# Tuning an antibody Fv against a ferric uptake regulator family protein

A phenylalanine on a helix near the N-terminus marked this site on the target, a ferric uptake regulator family protein from Bacillaceae. Around it lay a glutamate, a glutamine, an asparagine and several nonpolar side chains, and the site extended to the C-terminal tail.

Target sequence: MSTDEYLLFLKQNGYHITNQRRVLISFFCDRQDAELSAQQVIDHLKNTNKRISFDTVYKNLSLFVELGFLNCREDETTKTFSLNIVDSPVYY

Starting Fv: VH: EVQLQQSGPELVKPGASVKISCKTSGYTFTNHNMYWVKQSLGKSLEWIGGNNFLRNIATYKQFFKGKATLTVDKSSSTAYMELRSLTSEDSAVYYCARGGRYLIYLFDFWGQGTSVTVSS VL: DIVMTQSQKFMSTSVGDRVSVTCKSSQNIDSYLAWYQQKPGQSPKALIYSASTRFSGVPDHFTGSGSGTDFTLTISNVQSADLAEYFCQQIDTDPTTFGGGTKLEIK

Predicted complex (target, then binder):
């Protein structure tokens, strides 16, 4: 799915399209093989926006896992997030 | 295998009500919204509304507010549409249709249709 | 509401021909358009989404194209099994709306 398709889903389910949500979705869509911790995501985003809090990023990442946009995998010490590439409709 | 099985044809009198069922199988019922579509003879498809499981609400096209009531029974994976105060204009084939996982208005699976005939 | 217009209500063709079914939206919908096929006596079946992406199992002689307001479903090398009515649907803006349909007859 493209960035715009994820944003359409948010809108159609009553979520606000905040700048951080747009940036996070675009970030993962551009890095489809990436598996990143919340801190690694924040580090990339701070290059473009210095007022980003960990709590806000983490809440949005958690939301995106709940919505199925992202997968979350936990090793012994670290949670990592990656784009969930799932579900083509099947006919016959 | 995803299946949407609708209840059988209805022949009813003006002023009556009818309740159409759509029993689903082959997928997790609450992972996809359920929608209803009207097809009158010689006319196009018209979206009636649906149950949005993420938001836990029913949504309706304005014209069908007060005409249709959309409910679900999660324990039986079954959706229902009740049509009230029937007139000859309500005579149509009615479909349930499953929304796509993320393109929620993409109807990827359809029921077989339920014919409703309102006799004069 | 967004009006979806399929200007041709009927099209008649022969096996092996190429036909184009057109659909026009009353406003920009980017690529958020789906095509459905409804054979006589059957429910609609999804053919194409996002203007040009075929659903799994849809024959490759069905091709979707267009963006913005003008969209086309092209059926190359028409088969007798393609006898159906074809509907476009915009999935961009609430409420979702359908075109009036185009009935393809095969001689």
């Amino acid at each position: 799915m493209s960035t715009d398709e994820y944003l359409l889903f948010l809108k159609q389910n009553g979520y606000h399209i905040t700048n951080q949500r747009r940036v996070l979705i675009s970030f993962f869509c551009d890095r489809q093989d990436a598996e990143l911790s919340a801190q690694q995501v924040i580090d990339h985003l701070k290059n473009t926006n210095k007022r980003i809090s960990f709590d806000t990023v983490y809440k949005n990442l958690s939301l995106f896992v709940e919505l199925g946009f992202l997968n979350c995998r936990e090793d012994e010490t670290t949670k990592t997030f990656s784009l969930n590439i799932v579900d083509s409709p099947v006919y016959y | 295998e995803v299946q949407l099985q609708q209840s059988g044809p209805e022949l009813v009198k003006p002023g009556a009500s009818v309740k159409i069922s759509c029993k689903t199988s082959g997928y997790t019922f609450t992972n996809h919204n359920m929608y209803w579509v009207k097809q009158s003879l010689g006319k196009s498809l018209e979206w009636i509304g649906g149950n949005n499981f993420l938001r836990n609400i029913a949504t309706y096209k304005q014209f069908f507010k007060g005409k249709a009531t959309l409910t679900v029974d999660k324990s039986s994976s079954t959706a229902y549409m009740e049509l009230r105060s029937l007139t000859s204009e309500d005579s149509a084939v009615y479909y349930c249709a499953r929304g796509g996982r993320y393109l929620i208005y993409l109807f990827d699976f359809w029921g077989q249709g339920t014919s409703v005939t309102v006799s004069s | 509401d967004i009006v979806m217009t399929q200007s041709q209500k009927f099209m008649s063709t022969s096996v092996g021909d190429r036909v184009s079914v057109t659909c026009k939206s009353s406003q920009n919908i980017d690529s958020y358009l789906a095509w459905y096929q409804q054979k006589p006596g059957q429910s609609p079946k999804a053919l194409i989404y996002s203007a040009s992406t075929r659903f799994s199992g849809v024959p490759d002689h069905f091709t979707g194209s267009g963006s913005g307001t003008d969209f086309t479903l092209t059926i190359s090398n028409v088969q007798s099994a393609d006898l159906a009515e074809y509907f476009c649907q915009q999935i961009d803006t609430d409420p979702t709306t359908f075109g009036g349909g185009t009935k393809l007859e095969i001689k």

Antibody residues are labelled VH or VL, and numbering is sequential along each chain, with no antibody scheme applied. All structures and binding effects here were computed, and none was observed experimentally. Each variant was built on the best design so far, called the baseline.

## 1. VL D92->E

Introducing VL D92->E was predicted to raise binding. The aspartate in CDR-L3 had only grazed target L8 and Q12, whereas the glutamate made a backbone hydrogen bond to Q12. With the charge unchanged, the benefit may have come from how the loop sat. This variant became the baseline.

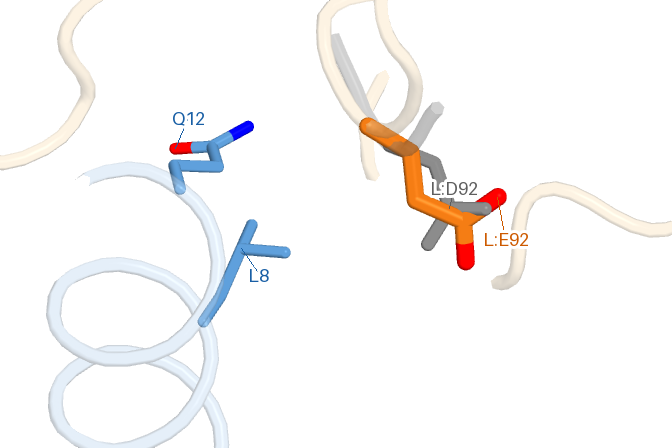
VL D92->E beside target L8 and Q12, with the old side chain gray, the new one orange and target residues blue. In every panel, a dashed line is a polar contact in that particular model; a bond that most other predictions lack is treated as absent in the text.

## 2. VH L54->R + VL E92->S

The VH L54->R + VL E92->S variant was modelled as a far worse binder than the baseline. VH L54, in CDR-H2, had rested against target F9, N13 and L67, and VL E92 had bonded to Q12, but the variant could not be placed reliably. A charge probably suited that largely nonpolar patch poorly, although neither substitution was isolated.

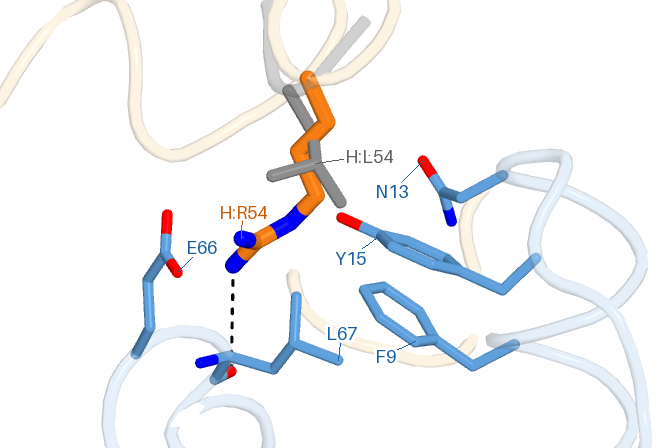
VH L54->R near target F9, N13, Y15, E66 and L67.

## 3. VH I104->F + VL I91->R

With VH I104->F + VL I91->R in place, predicted binding was weaker. The CDR-H3 phenylalanine kept the isoleucine's contacts with target F9 and Q12 and added L8. In CDR-L3, the arginine traded a backbone hydrogen bond to target Q12 for a salt bridge with E5. VH Y105 also left Q12, so a looser hold on that glutamine may have outweighed the gains.

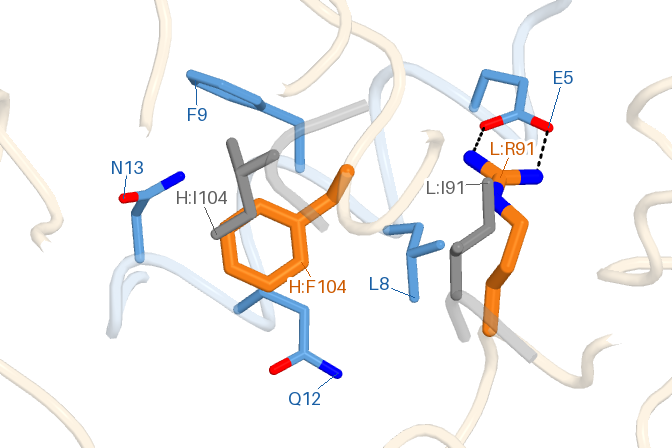
VH I104->F + VL I91->R among target E5, L8, F9, Q12 and N13.

## 4. VH L54->Y + VL Y32->N

The computed effect of VH L54->Y + VL Y32->N on binding was a large reduction. One substitution enlarged the side chain beside target F9, N13 and L67, and the other removed a CDR-L1 ring lying against E5 and L8. No dependable pose emerged to show which mattered more.

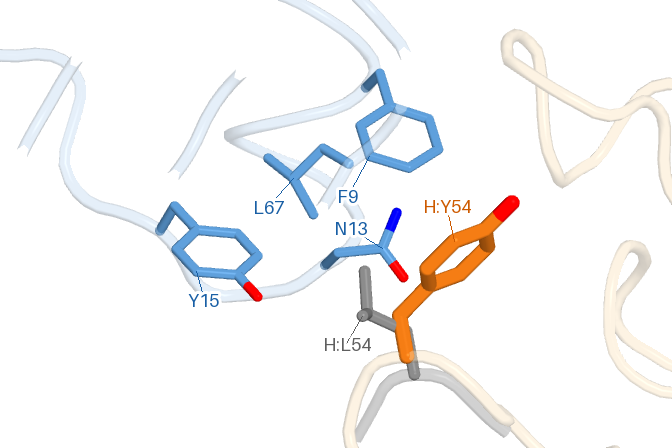
VH L54->Y near target F9, N13, Y15 and L67.

## 5. VH R98->Y + VH D108->E

Introducing VH R98->Y + VH D108->E was predicted to lower binding sharply. Both original residues had only brushed target P89, and the variant's placement was uncertain, so contacts did not explain the loss. An arginine and an aspartate often pair at the base of CDR-H3, and changing them may have disturbed the loop.

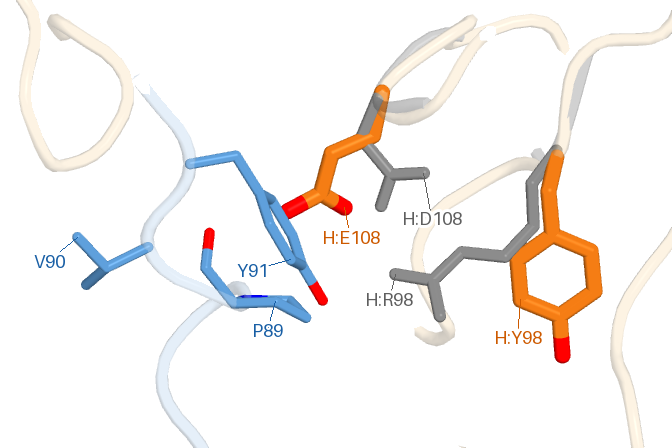
VH R98->Y + VH D108->E, overlaid on the baseline pose, near target P89, V90 and Y91.

## 6. VH L54->V

The VH L54->V variant was a worse binder in the prediction. Valine kept the contact with target N13 but lost F9 and L67, and a new hydrogen bond from VL Y49 to target S88 did not compensate. Being nonpolar was apparently insufficient without leucine's reach.

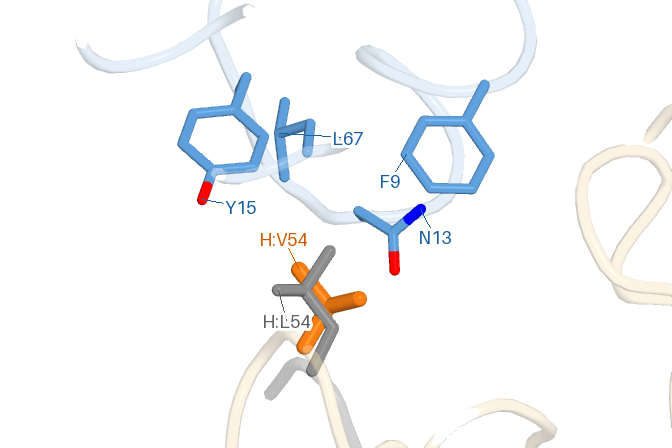
VH L54->V beside target F9, N13, Y15 and L67.

## 7. VH R55->E

With VH R55->E in place, modelled binding was far weaker. This CDR-H2 arginine had leaned against target N13, and the glutamate variant gave no trustworthy pose. Either the shorter side chain or the reversed charge could have been responsible.

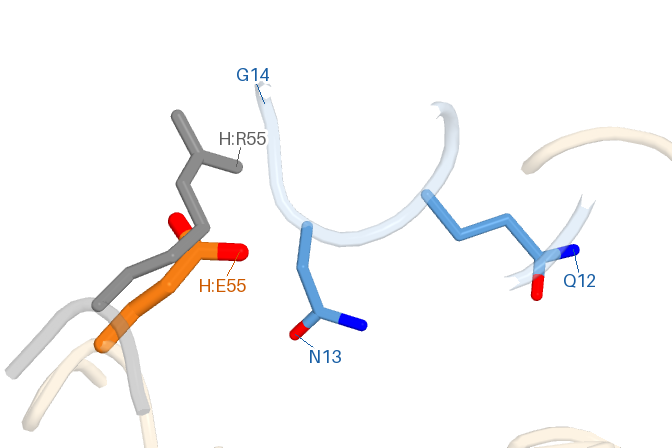
VH R55->E beside target Q12, N13 and G14.

## 8. VH Y102->F + VL S31->K

The predicted effect of VH Y102->F + VL S31->K on binding was an improvement. In CDR-H3, the ring gave up hydrogen bonds to the backbone of target L67 and G68, kept M1, F9 and F69, and settled against G68 and V86. In CDR-L1, where serine had made no steady contact, lysine formed a salt bridge with target E5. VL S56 also gained a backbone-to-backbone hydrogen bond with target Y91.

Nonpolar fit and charge pairing were both plausible causes, and the substitutions entered the baseline together.

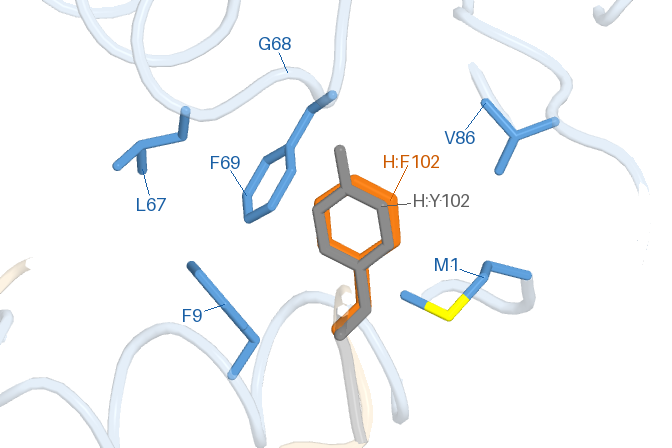
VH Y102->F among target M1, F9, L67, G68, F69 and V86.

## 9. VH L54->F + VL F55->L

Introducing VH L54->F + VL F55->L lowered computed binding. The VH phenylalanine touched target F9 and N13 but lost L67, while the CDR-L2 leucine kept target P89 and Y91 and added V90. VL K31 also stopped lying against target E5. Losing L67 echoed the valine result, though this pair could not settle the cause.

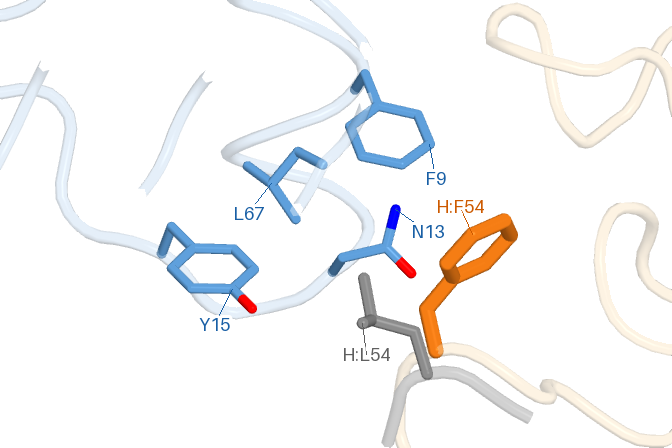
VH L54->F near target F9, N13, Y15 and L67.

## 10. VH R55->P

The VH R55->P variant was predicted to be a far worse binder. Proline scarcely reached target N13, and its neighbours suffered too: VH N52 lost its hydrogen bond to N13, and VH L54 came away from F9 and N13. Proline's restricted backbone probably reshaped CDR-H2.

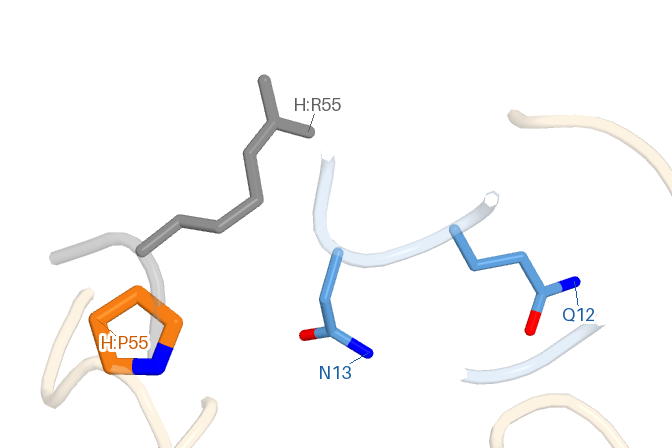
VH R55->P beside target Q12 and N13.

## 11. VH Y105->H + VH F109->M

With VH Y105->H + VH F109->M in CDR-H3, predicted binding was about the same. Histidine largely gave up the tyrosine's contact with target Q12, while methionine reached Y92 where phenylalanine had only skimmed V90. Loss and gain may have cancelled, and the baseline stood.

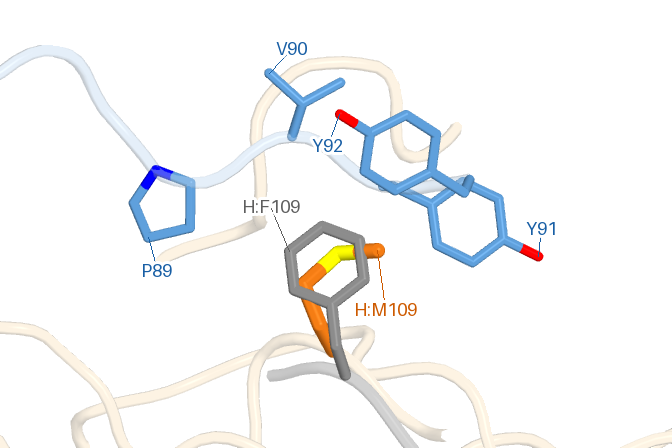
VH F109->M near target P89, V90, Y91 and Y92.

## 12. VH F109->Y

The modelled effect of VH F109->Y on binding was neutral. Tyrosine stayed at the fringe of the interface, grazing target V90 and now Y92, so its hydroxyl seemed to add little. The baseline was unchanged.

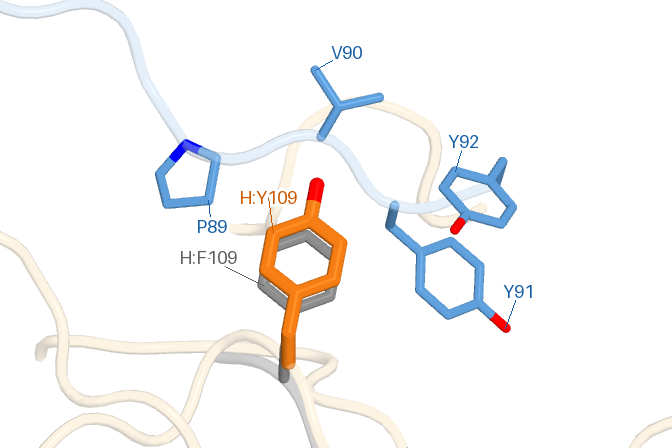
VH F109->Y near target P89, V90, Y91 and Y92.

## 13. VH F102->N

Introducing VH F102->N was predicted to lower binding greatly. Asparagine kept only target M1, abandoning F9, G68, F69 and V86. The pose shifted, costing VL K31 and VL S50 contacts with target E5 and separating VL F55 from P89. The ring had probably anchored the Fv in a way that a small polar group could not.

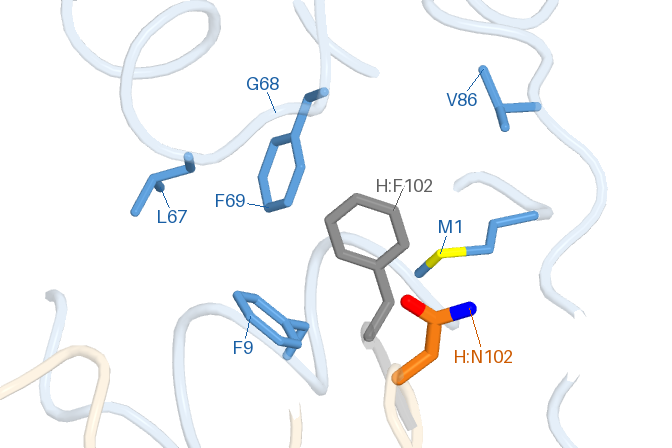
VH F102->N among target M1, F9, L67, G68, F69 and V86.

## 14. VH I104->T + VL S56->Q

The VH I104->T + VL S56->Q variant was computed to be a worse binder. Threonine gained hydrogen bonds to target Q12 and N13 but lost the isoleucine's contact with F9. The CDR-L2 glutamine behaved like the serine, touching target V90 and keeping the backbone bond with Y91.

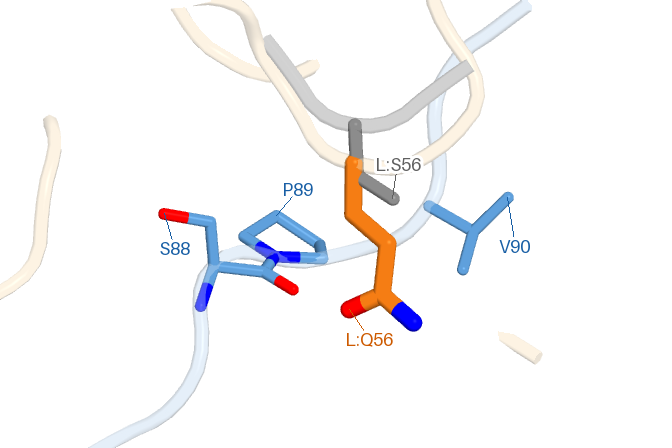
VL S56->Q beside target S88, P89 and V90.

## 15. VL S56->Q

With VL S56->Q alone, expected binding was about the same, and the baseline stood. Glutamine now lay against target Y91, replacing the V90 contact and the backbone bond. This pointed to VH I104->T as the liability in the previous variant, likely because its hydrogen bonds could not replace nonpolar contact with target F9.

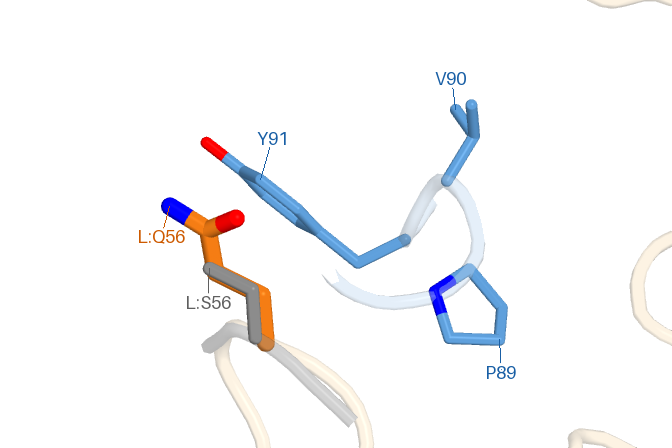
VL S56->Q beside target P89, V90 and Y91.

## 16. VH F109->Y + VL F55->L

The effect of VH F109->Y + VL F55->L on predicted binding was an improvement, and both joined the baseline. The tyrosine only brushed target P89 and V90, and the leucine kept P89 but lost Y91. The gains lay elsewhere: VH F102 reached target Y6, VH L103 met E5, and framework residue VL K45 met Y92.

Since VH F109->Y alone had been neutral, the leucine, by itself or with the tyrosine, perhaps let the Fv seat better.

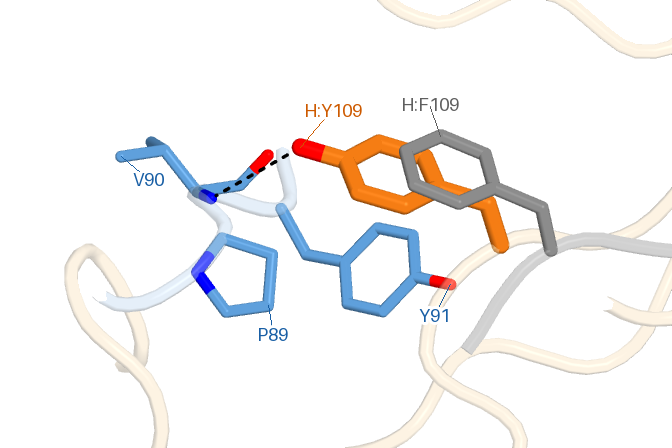
VH F109->Y beside target P89, V90 and Y91.

## 17. VH L54->Y

Introducing VH L54->Y was predicted to lower binding steeply. Like phenylalanine, tyrosine touched target F9 and N13 but lost L67. Every variant replacing this leucine had fared worse, suggesting that the patch favored its particular size and shape.

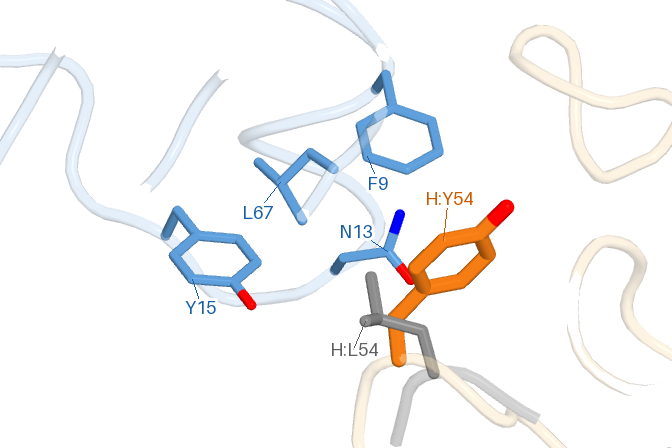
VH L54->Y among target F9, N13, Y15 and L67.

## The resulting design and what the predictions favored

Variant 16 was the overall best, carrying VH Y102->F + VH F109->Y + VL S31->K + VL F55->L + VL D92->E. It was predicted to bind far better than the starting Fv, with a confidently modelled interface.

Final Fv: VH: EVQLQQSGPELVKPGASVKISCKTSGYTFTNHNMYWVKQSLGKSLEWIGGNNFLRNIATYKQFFKGKATLTVDKSSSTAYMELRSLTSEDSAVYYCARGGRFLIYLFDYWGQGTSVTVSS VL: DIVMTQSQKFMSTSVGDRVSVTCKSSQNIDKYLAWYQQKPGQSPKALIYSASTRLSGVPDHFTGSGSGTDFTLTISNVQSADLAEYFCQQIETDPTTFGGGTKLEIK

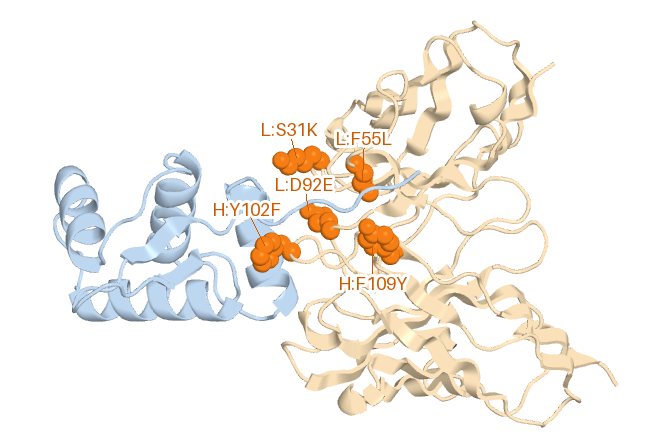
The whole final complex, with the target pale blue, the Fv pale orange and side chains that differ from the start as orange spheres.

The predictions favored a nonpolar core around target F9: phenylalanine at VH 102, leucine at VH 54 reaching to target L67, and isoleucine at VH 104. Polar residues lined its edge. Target N13 was held by VH N52 and VH R55, Q12 by backbone bonds from VL I91 and VL E92, and E5 by VL S50 and a lysine at VL 31. The target's tail was more tolerant, accepting changes at VH 109 and VL 56, and the best result paired leucine at VL 55 with tyrosine at VH 109.

The predictions argued against small polar residues at VH 102 or VH 104, and against shorter, aromatic or positively charged replacements for VH L54. They also disfavored glutamate or proline at VH 55, and the joint change to VH R98 and VH D108 at the base of CDR-H3.